# Designing an antibody Fv against bacterial dTDP-4-dehydrorhamnose 3,5-epimerase

Target: MTRHWQRIESLVSGSMEVPGLPGVRLDTIPVFPDPRGTLHELFRVDEVPPGFQPLMACSSWSHSGVVRGPHQHVQQDDYFTFAGPSDFLVALWDARPGAAGADRGWLIEAGQTHPLHIYVPRGVVHGYKNVGSVSGLVVTVTSLLYRGWGRRDPVDEIRHELDPKVPYVFPEV

Starting Fv, numbered sequentially along each chain: VH: EVQLEESGGGLVTPGGSLRLSCAASGYTLSNFKHSWVRQTPEKRLEWVAFITINGGETSYPDTVKGRFTISRDDAKNTLYLQMSSLQSEDTAMYYCTRIAFFAFKYWGRGTTLTVSS VL: QAVVTQESALTTSPGETVTLTCRSSTGAVAGGKVANWVQEKPDHLFTGLIGATDLRAAGVPVRFSGSLIGGKAALTITGAQTEDEAIYFCALRHNYKSVFGGGTKLTVL

Here is the predicted structure of the unmutated complex.
């Protein structure tokens, strides 16, 4: 059970590392409106964290109130885009060696009303809940192919939501 | 310490215009979502305006759409509500509120608008 | 537009559990409407308690919880205290437009 929650309500600048969570980075997303609608970038190789190598992109649609995760990856890093539709509550825990594990968690609001990229390196447990009133979209750019080249490898994912003894539970704060 | 201070209320005749201000201190206003909410003489709350963190989206109820405009001045750390074509039913105490983790968590003390002949 | 309905008044005692409800005239509060709860104390002292239907705002006592019950938004106070005597407003949000209920006056005797 997580005993200490830290809420990240806004960025001090356009990009910041999450305090107490080394390597996790939040970036604001510039949204470019015109008469037809809006545009935003999913990633740029000159702006992603040093050492992140984007190989695949995927999207998920979640109904209102749905939680995805918590998950972690052993060798994969994720660069998430939360830019709408809908808003999400994002929860993170640090499962890397020497870290607080499930005792300490971070909460981040992200989505249509607070567009963010969130960089989540391997070993960081993450989940997100659609807290809006419509189906929500999350785009993830990953540093590995799902199941590797030709889908010949095992999935690089630990799904904590499937383990009844795991303490990484999406919060009631 | 988060503080919100509304100002600019007063007495206006029907059809008039007025701009309310909300000075924010203890935080950077442009990093948060905000709303204007009013409390009528009957003690009912009515949401009247919403603005996103980037200021790229605003929304209003039908009762004030086209007459009210929410905006902000980031250099002054101040939120505004520009009101026009004011009617007697716009008489209320007006509050600015900062939205934190999807809740109307922080409120100012309000400023009074009276629309009367 | 939608009408949001709350009990006009409720009475409870210290240590008891009380549940306030919030109903929409346009259908169940689920799958399209998101609830917020706000507390008003004298003199016009407003504080947000719950956002996103069940997310407690920081610093709000754990005795306050939000939920959906039978197609209504609900605020439950588990172990009410005398300081919880206040007016409680819900707001239902859909597509970034919010409608407040009329408020529930909670008396703690």

All structures and binding outcomes here are computed, and none has been measured.

## Candidate 1

What does VH F32Q + VH G55S do to the starting design?

Result: Computed binding goes up, and this becomes the working design. In CDR-H1, glutamine replaces aromatic packing against target E9 with a hydrogen bond to its backbone. In CDR-H2, serine reaches the backbone of target V31. Either bond may help, although VH E57 loses its bond to target Q112.

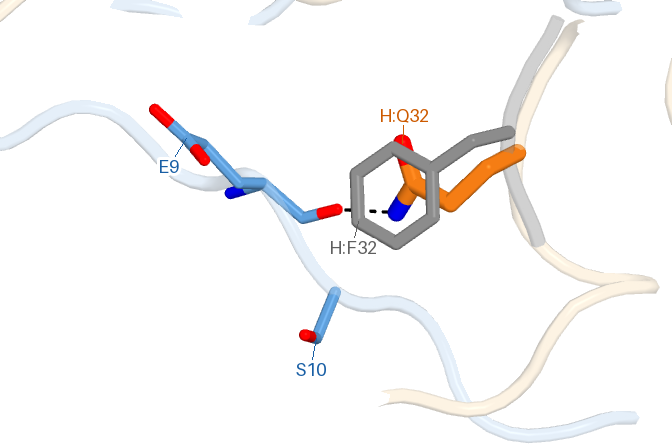
VH F32Q beside target E9 and S10, with the old side chain gray, the new one orange and target residues blue. Each close-up shows one of several predicted models, with close polar atoms joined by dashes; only those that persist from model to model count as bonds in the text.

## Candidate 2

How does VH F50L + VH F102Y + VL G31L compare with the working design?

Result: It comes out behind in the prediction. Tyrosine in CDR-H3 bonds to the backbone of target F88 and A110 but leaves L89. The leucines give up packing against target T113 and a backbone bond to target S64, losses that may outweigh the gains.

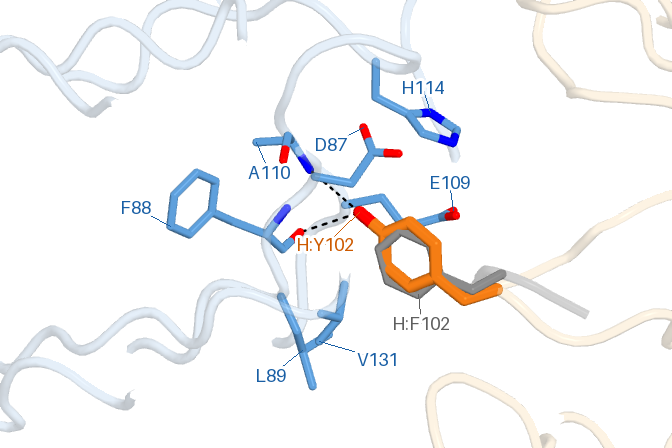
VH F102Y among target F88, L89 and A110.

## Candidate 3

What follows from VH N54A + VH F102L + VL G32V?

Result: Predicted affinity falls sharply. Alanine cannot keep asparagine's hydrogen bond to the backbone of target I29. Leucine retains target E109 and V131 but loses D87 and L89, suggesting that spanning these strand residues takes a ring. Valine only grazes the target.

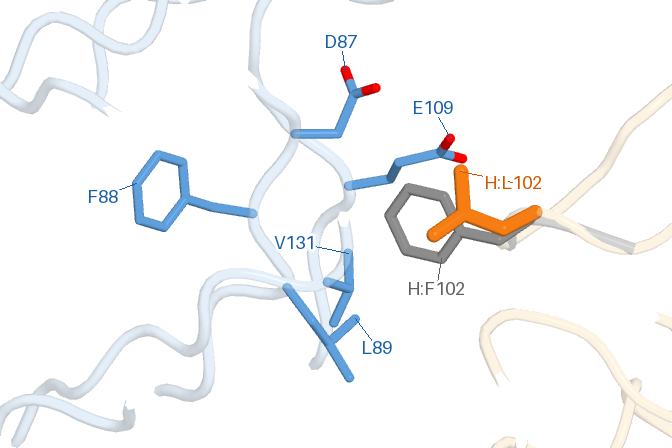
VH F102L with target D87, L89, E109 and V131.

## Candidate 4

Does VH I53Y + VL A58Q help or hurt?

Result: The Fv is predicted to bind more weakly. Isoleucine rests against target H114 and P115, whereas tyrosine meets only H114, perhaps because it is too bulky for this loop. Glutamine in CDR-L2 preserves the contact with target R7.

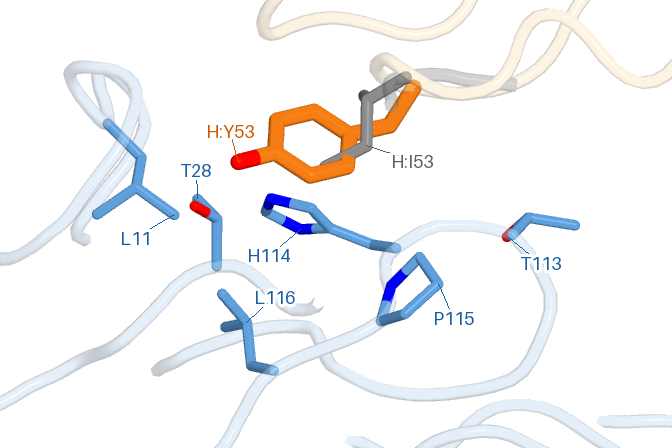
VH I53Y near target H114 and P115.

## Candidate 5

Which way does VH N54T + VL R93Y move the prediction?

Result: Computed binding goes down. Threonine, possibly too short, misses asparagine's bond to the backbone of target I29. Tyrosine in CDR-L3 merely brushes target S133, as arginine does, while nearby VL N95 loses its backbone bond to that serine.

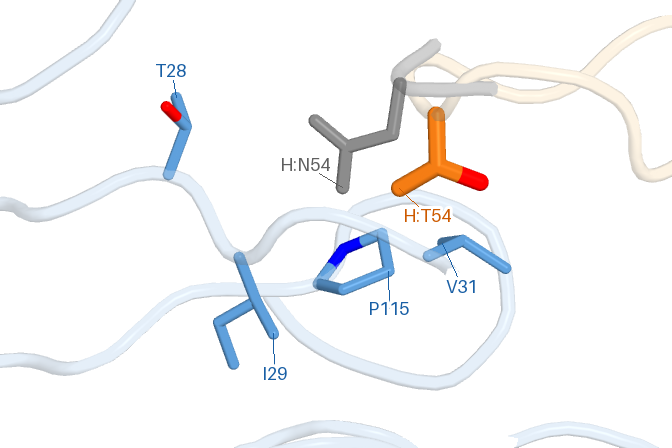
VH N54T beside target T28, I29 and V31.

## Candidate 6

What happens with VH F50I + VL V34Y?

Result: The design is far less likely to bind, by the model, which finds no reliable placement for it. In the working design, VH F50 lies against target T113, and VL V34 against target G132 and S133. Lost packing or crowding by tyrosine is plausible, but neither can be confirmed.

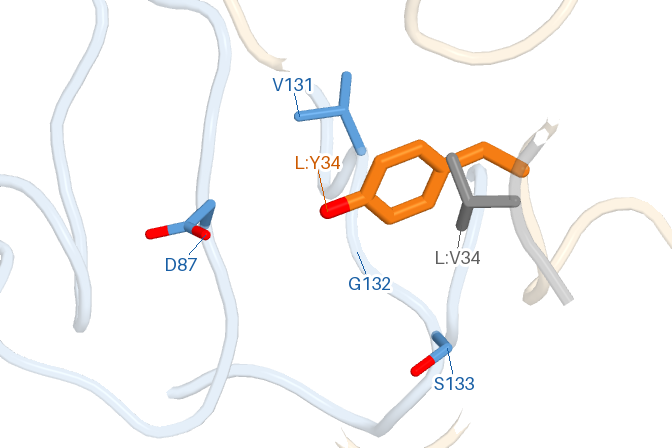
VL V34Y, laid onto the earlier design's pose, near target G132 and S133.

## Candidate 7

How does CDR-H3 respond to VH F101Y + VH F102L?

Result: Predicted affinity drops steeply. Tyrosine bonds to the backbone of target I8 and L107 but stops packing against I8 and E9. Leucine keeps only target V131, losing D87, L89 and E109. The new hydrogen bonds apparently cannot repay so much lost packing.

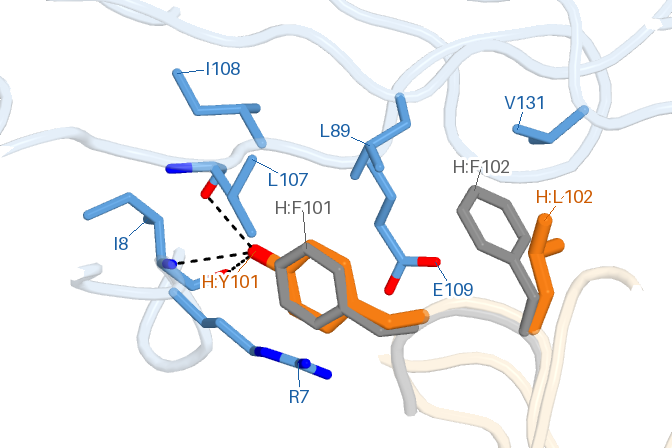
VH F101Y + VH F102L among target I8, L89, L107 and V131.

## Candidate 8

Where does VH F50E + VL A52S land?

Result: Far behind in the prediction. Serine keeps alanine's contact with target V131, but glutamate abandons target T113, and VL Y96 loses its bond to target Q112. Exchanging a ring for an apparently unpartnered charge is the likelier cause.

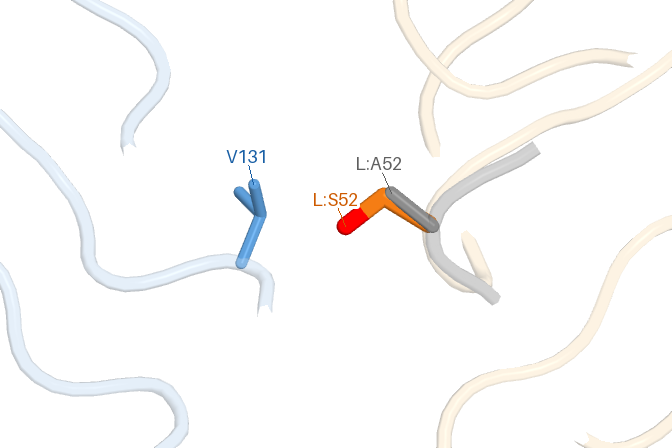
VL A52S next to target V131.

## Candidate 9

What is the effect of VH S55W + VH F101H?

Result: Computed binding goes down sharply, and the pose is too uncertain to read. The substitutions remove the hydroxyl that bonds to target V31 and the phenyl ring lodged among target I8, L89, L107 and I108. Histidine may be too polar for that hydrophobic patch, or tryptophan too large for serine's place.

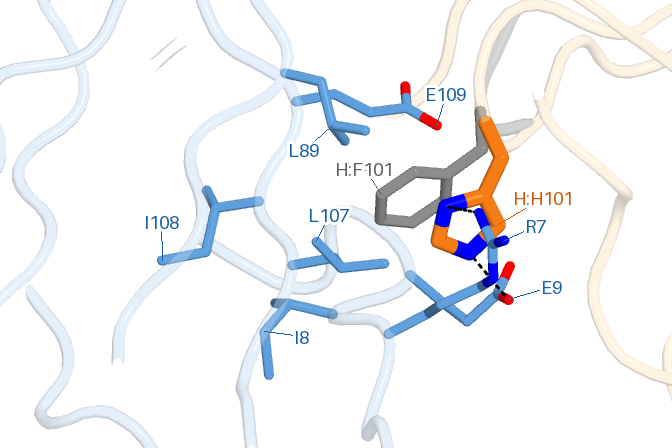
VH F101H among target I8, L89, L107 and I108.

## Candidate 10

Does VH I53A + VL Y96L help or hurt?

Result: The Fv is predicted to bind more tightly and becomes the working design. Alanine loses target P115, keeps H114 and gains a backbone-to-backbone hydrogen bond with T113, so a small side chain may let the loops approach. Leucine forfeits tyrosine's bonds to target S86 and Q112, a loss the pair tolerates.

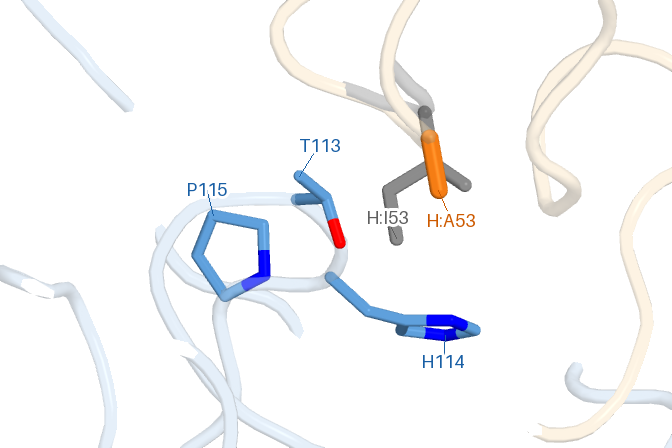
VH I53A beside target T113, H114 and P115.

## Candidate 11

How does VH K33P + VL K33Y + VL N95I fare?

Result: Predicted affinity rises, and all three substitutions join the working design. Proline still touches target T113 but sacrifices lysine's hydrogen bond there and its salt bridge with E109. Isoleucine adds packing against target V134 and a backbone bond to S133, which tyrosine only skims. VH N31 and VH N54 gain bonds to target S13 and P115 respectively, perhaps because the loops settle differently. No single substitution can take the credit.

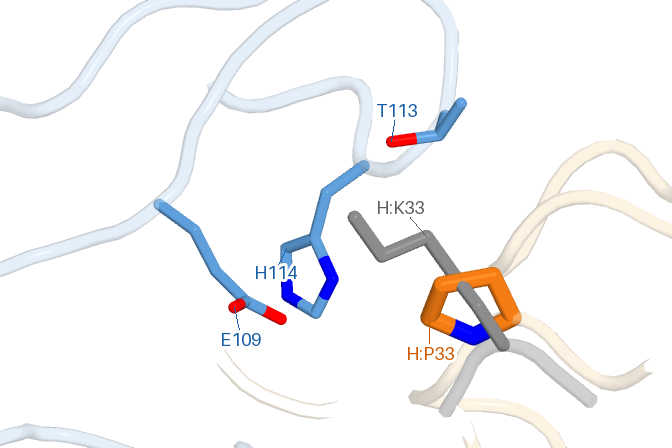
VH K33P near target E109 and T113.

## Candidate 12

What comes of VH N54K + VH E57K + VH F101Y?

Result: Binding becomes much less likely, by the model, and no dependable pose emerges. Lysines replace the asparagine bonded to target P115 and a glutamate near target Q112, while tyrosine brings a hydroxyl to the hydrophobic patch. Their effects cannot be separated.

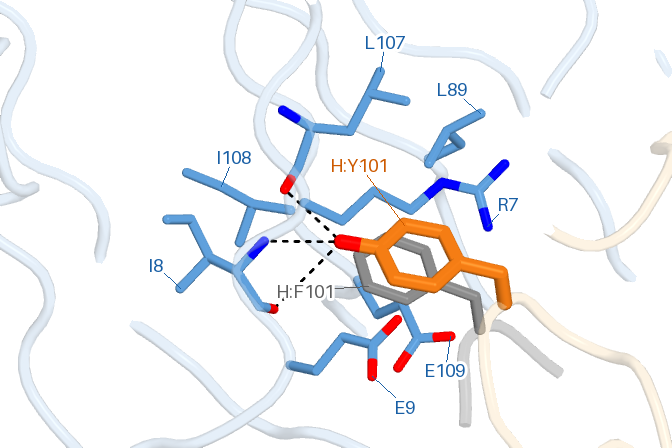
VH F101Y with target I8, L89 and L107.

## Candidate 13

Which way does the prediction go with VH N31Q + VH S55N + VH F102Y?

Result: Computed binding holds about level, so the working design stays. Glutamine loses bonds to target L11, S13 and H114, while the new asparagine keeps contact with target V31. Tyrosine again trades target L89 for bonds to the backbone of F88 and A110. Gains and losses seem to cancel.

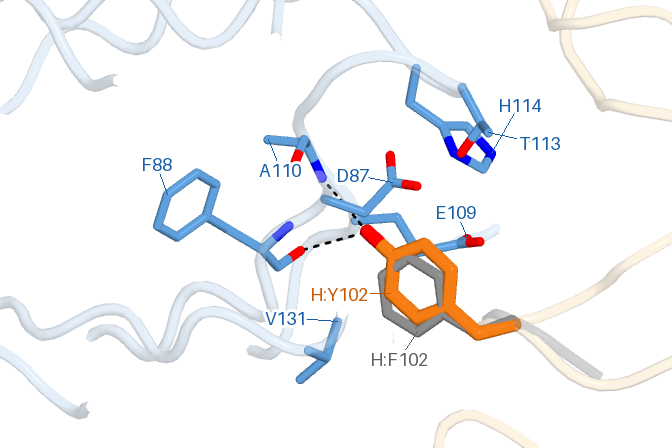
VH F102Y beside target D87, F88 and A110.

## Candidate 14

What does VL Y33W + VL L55V bring?

Result: Predicted affinity falls. In CDR-L2, the shorter valine still reaches target V173 but not L89, and tryptophan finds no lasting partner. VL H94 also loses its bond to target S133, and VH N54 its bond to target P115, so the cost may be spread out.

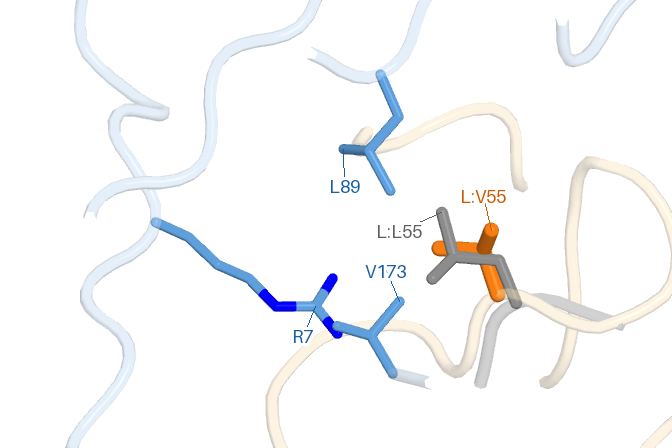
VL L55V with target L89 and V173.

## Candidate 15

How does VL L55Y + VL R93H compare?

Result: It is predicted to bind far more weakly. Tyrosine keeps leucine's partners, target L89 and V173, but histidine loses the salt bridge that VL R93 makes with target D87 in the working design. Histidine is shorter and mostly neutral, which may explain the drop, though bonds to target S13, P115 and S133 also vanish.

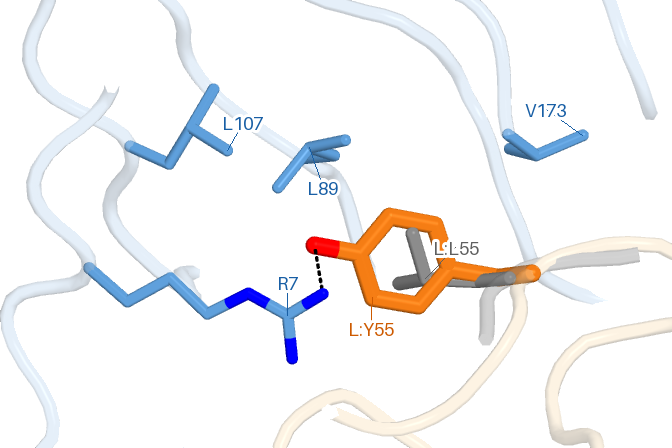
VL L55Y near target R7, L89 and V173.

## The final design

Candidate 11 is the best overall, far ahead of the start in the prediction and with a confidently modelled interface. It carries F32Q + K33P + I53A + G55S in VH and K33Y + N95I + Y96L in VL.

Final Fv: VH: EVQLEESGGGLVTPGGSLRLSCAASGYTLSNQPHSWVRQTPEKRLEWVAFITANSGETSYPDTVKGRFTISRDDAKNTLYLQMSSLQSEDTAMYYCTRIAFFAFKYWGRGTTLTVSS VL: QAVVTQESALTTSPGETVTLTCRSSTGAVAGGYVANWVQEKPDHLFTGLIGATDLRAAGVPVRFSGSLIGGKAALTITGAQTEDEAIYFCALRHILKSVFGGGTKLTVL

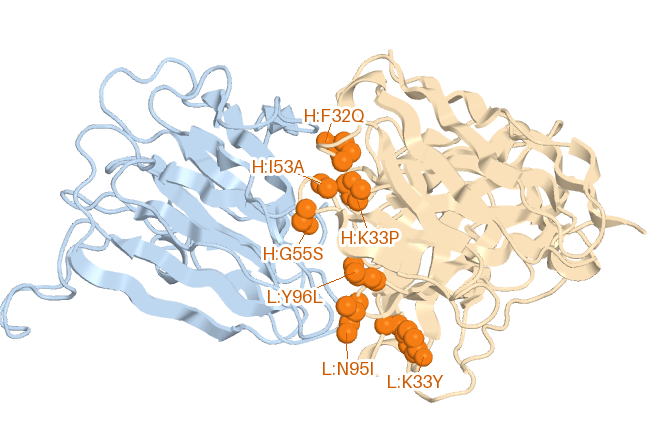
The final complex, with the target pale blue, the binder pale orange and side chains that differ from the start as orange spheres.

## What this target wants

The predictions favor two aromatic rings in CDR-H3: VH F101 against target I8, L89, L107 and I108, and VH F102 across target D87, L89, E109 and V131. Tyrosine seems tolerable only at the latter. Supporting them are VH F50 on target T113, VL L55 on target L89 and V173, and the positive VL R93 opposite target D87.

Around this core, the favored design has polar side chains at VH N31, Q32 and N54, all bonding to target backbone. It has small residues at VH 53 and 55 and a hydrophobic one at VL 95. The salt bridge from VH K33 appears dispensable.

The predictions argue against removing the ring at VH 50 or 102, adding polarity at VH 101, enlarging VH 53 or VL 34, and replacing VH N54 or VL R93. Because substitutions always come in groups here, each single-position preference remains an inference.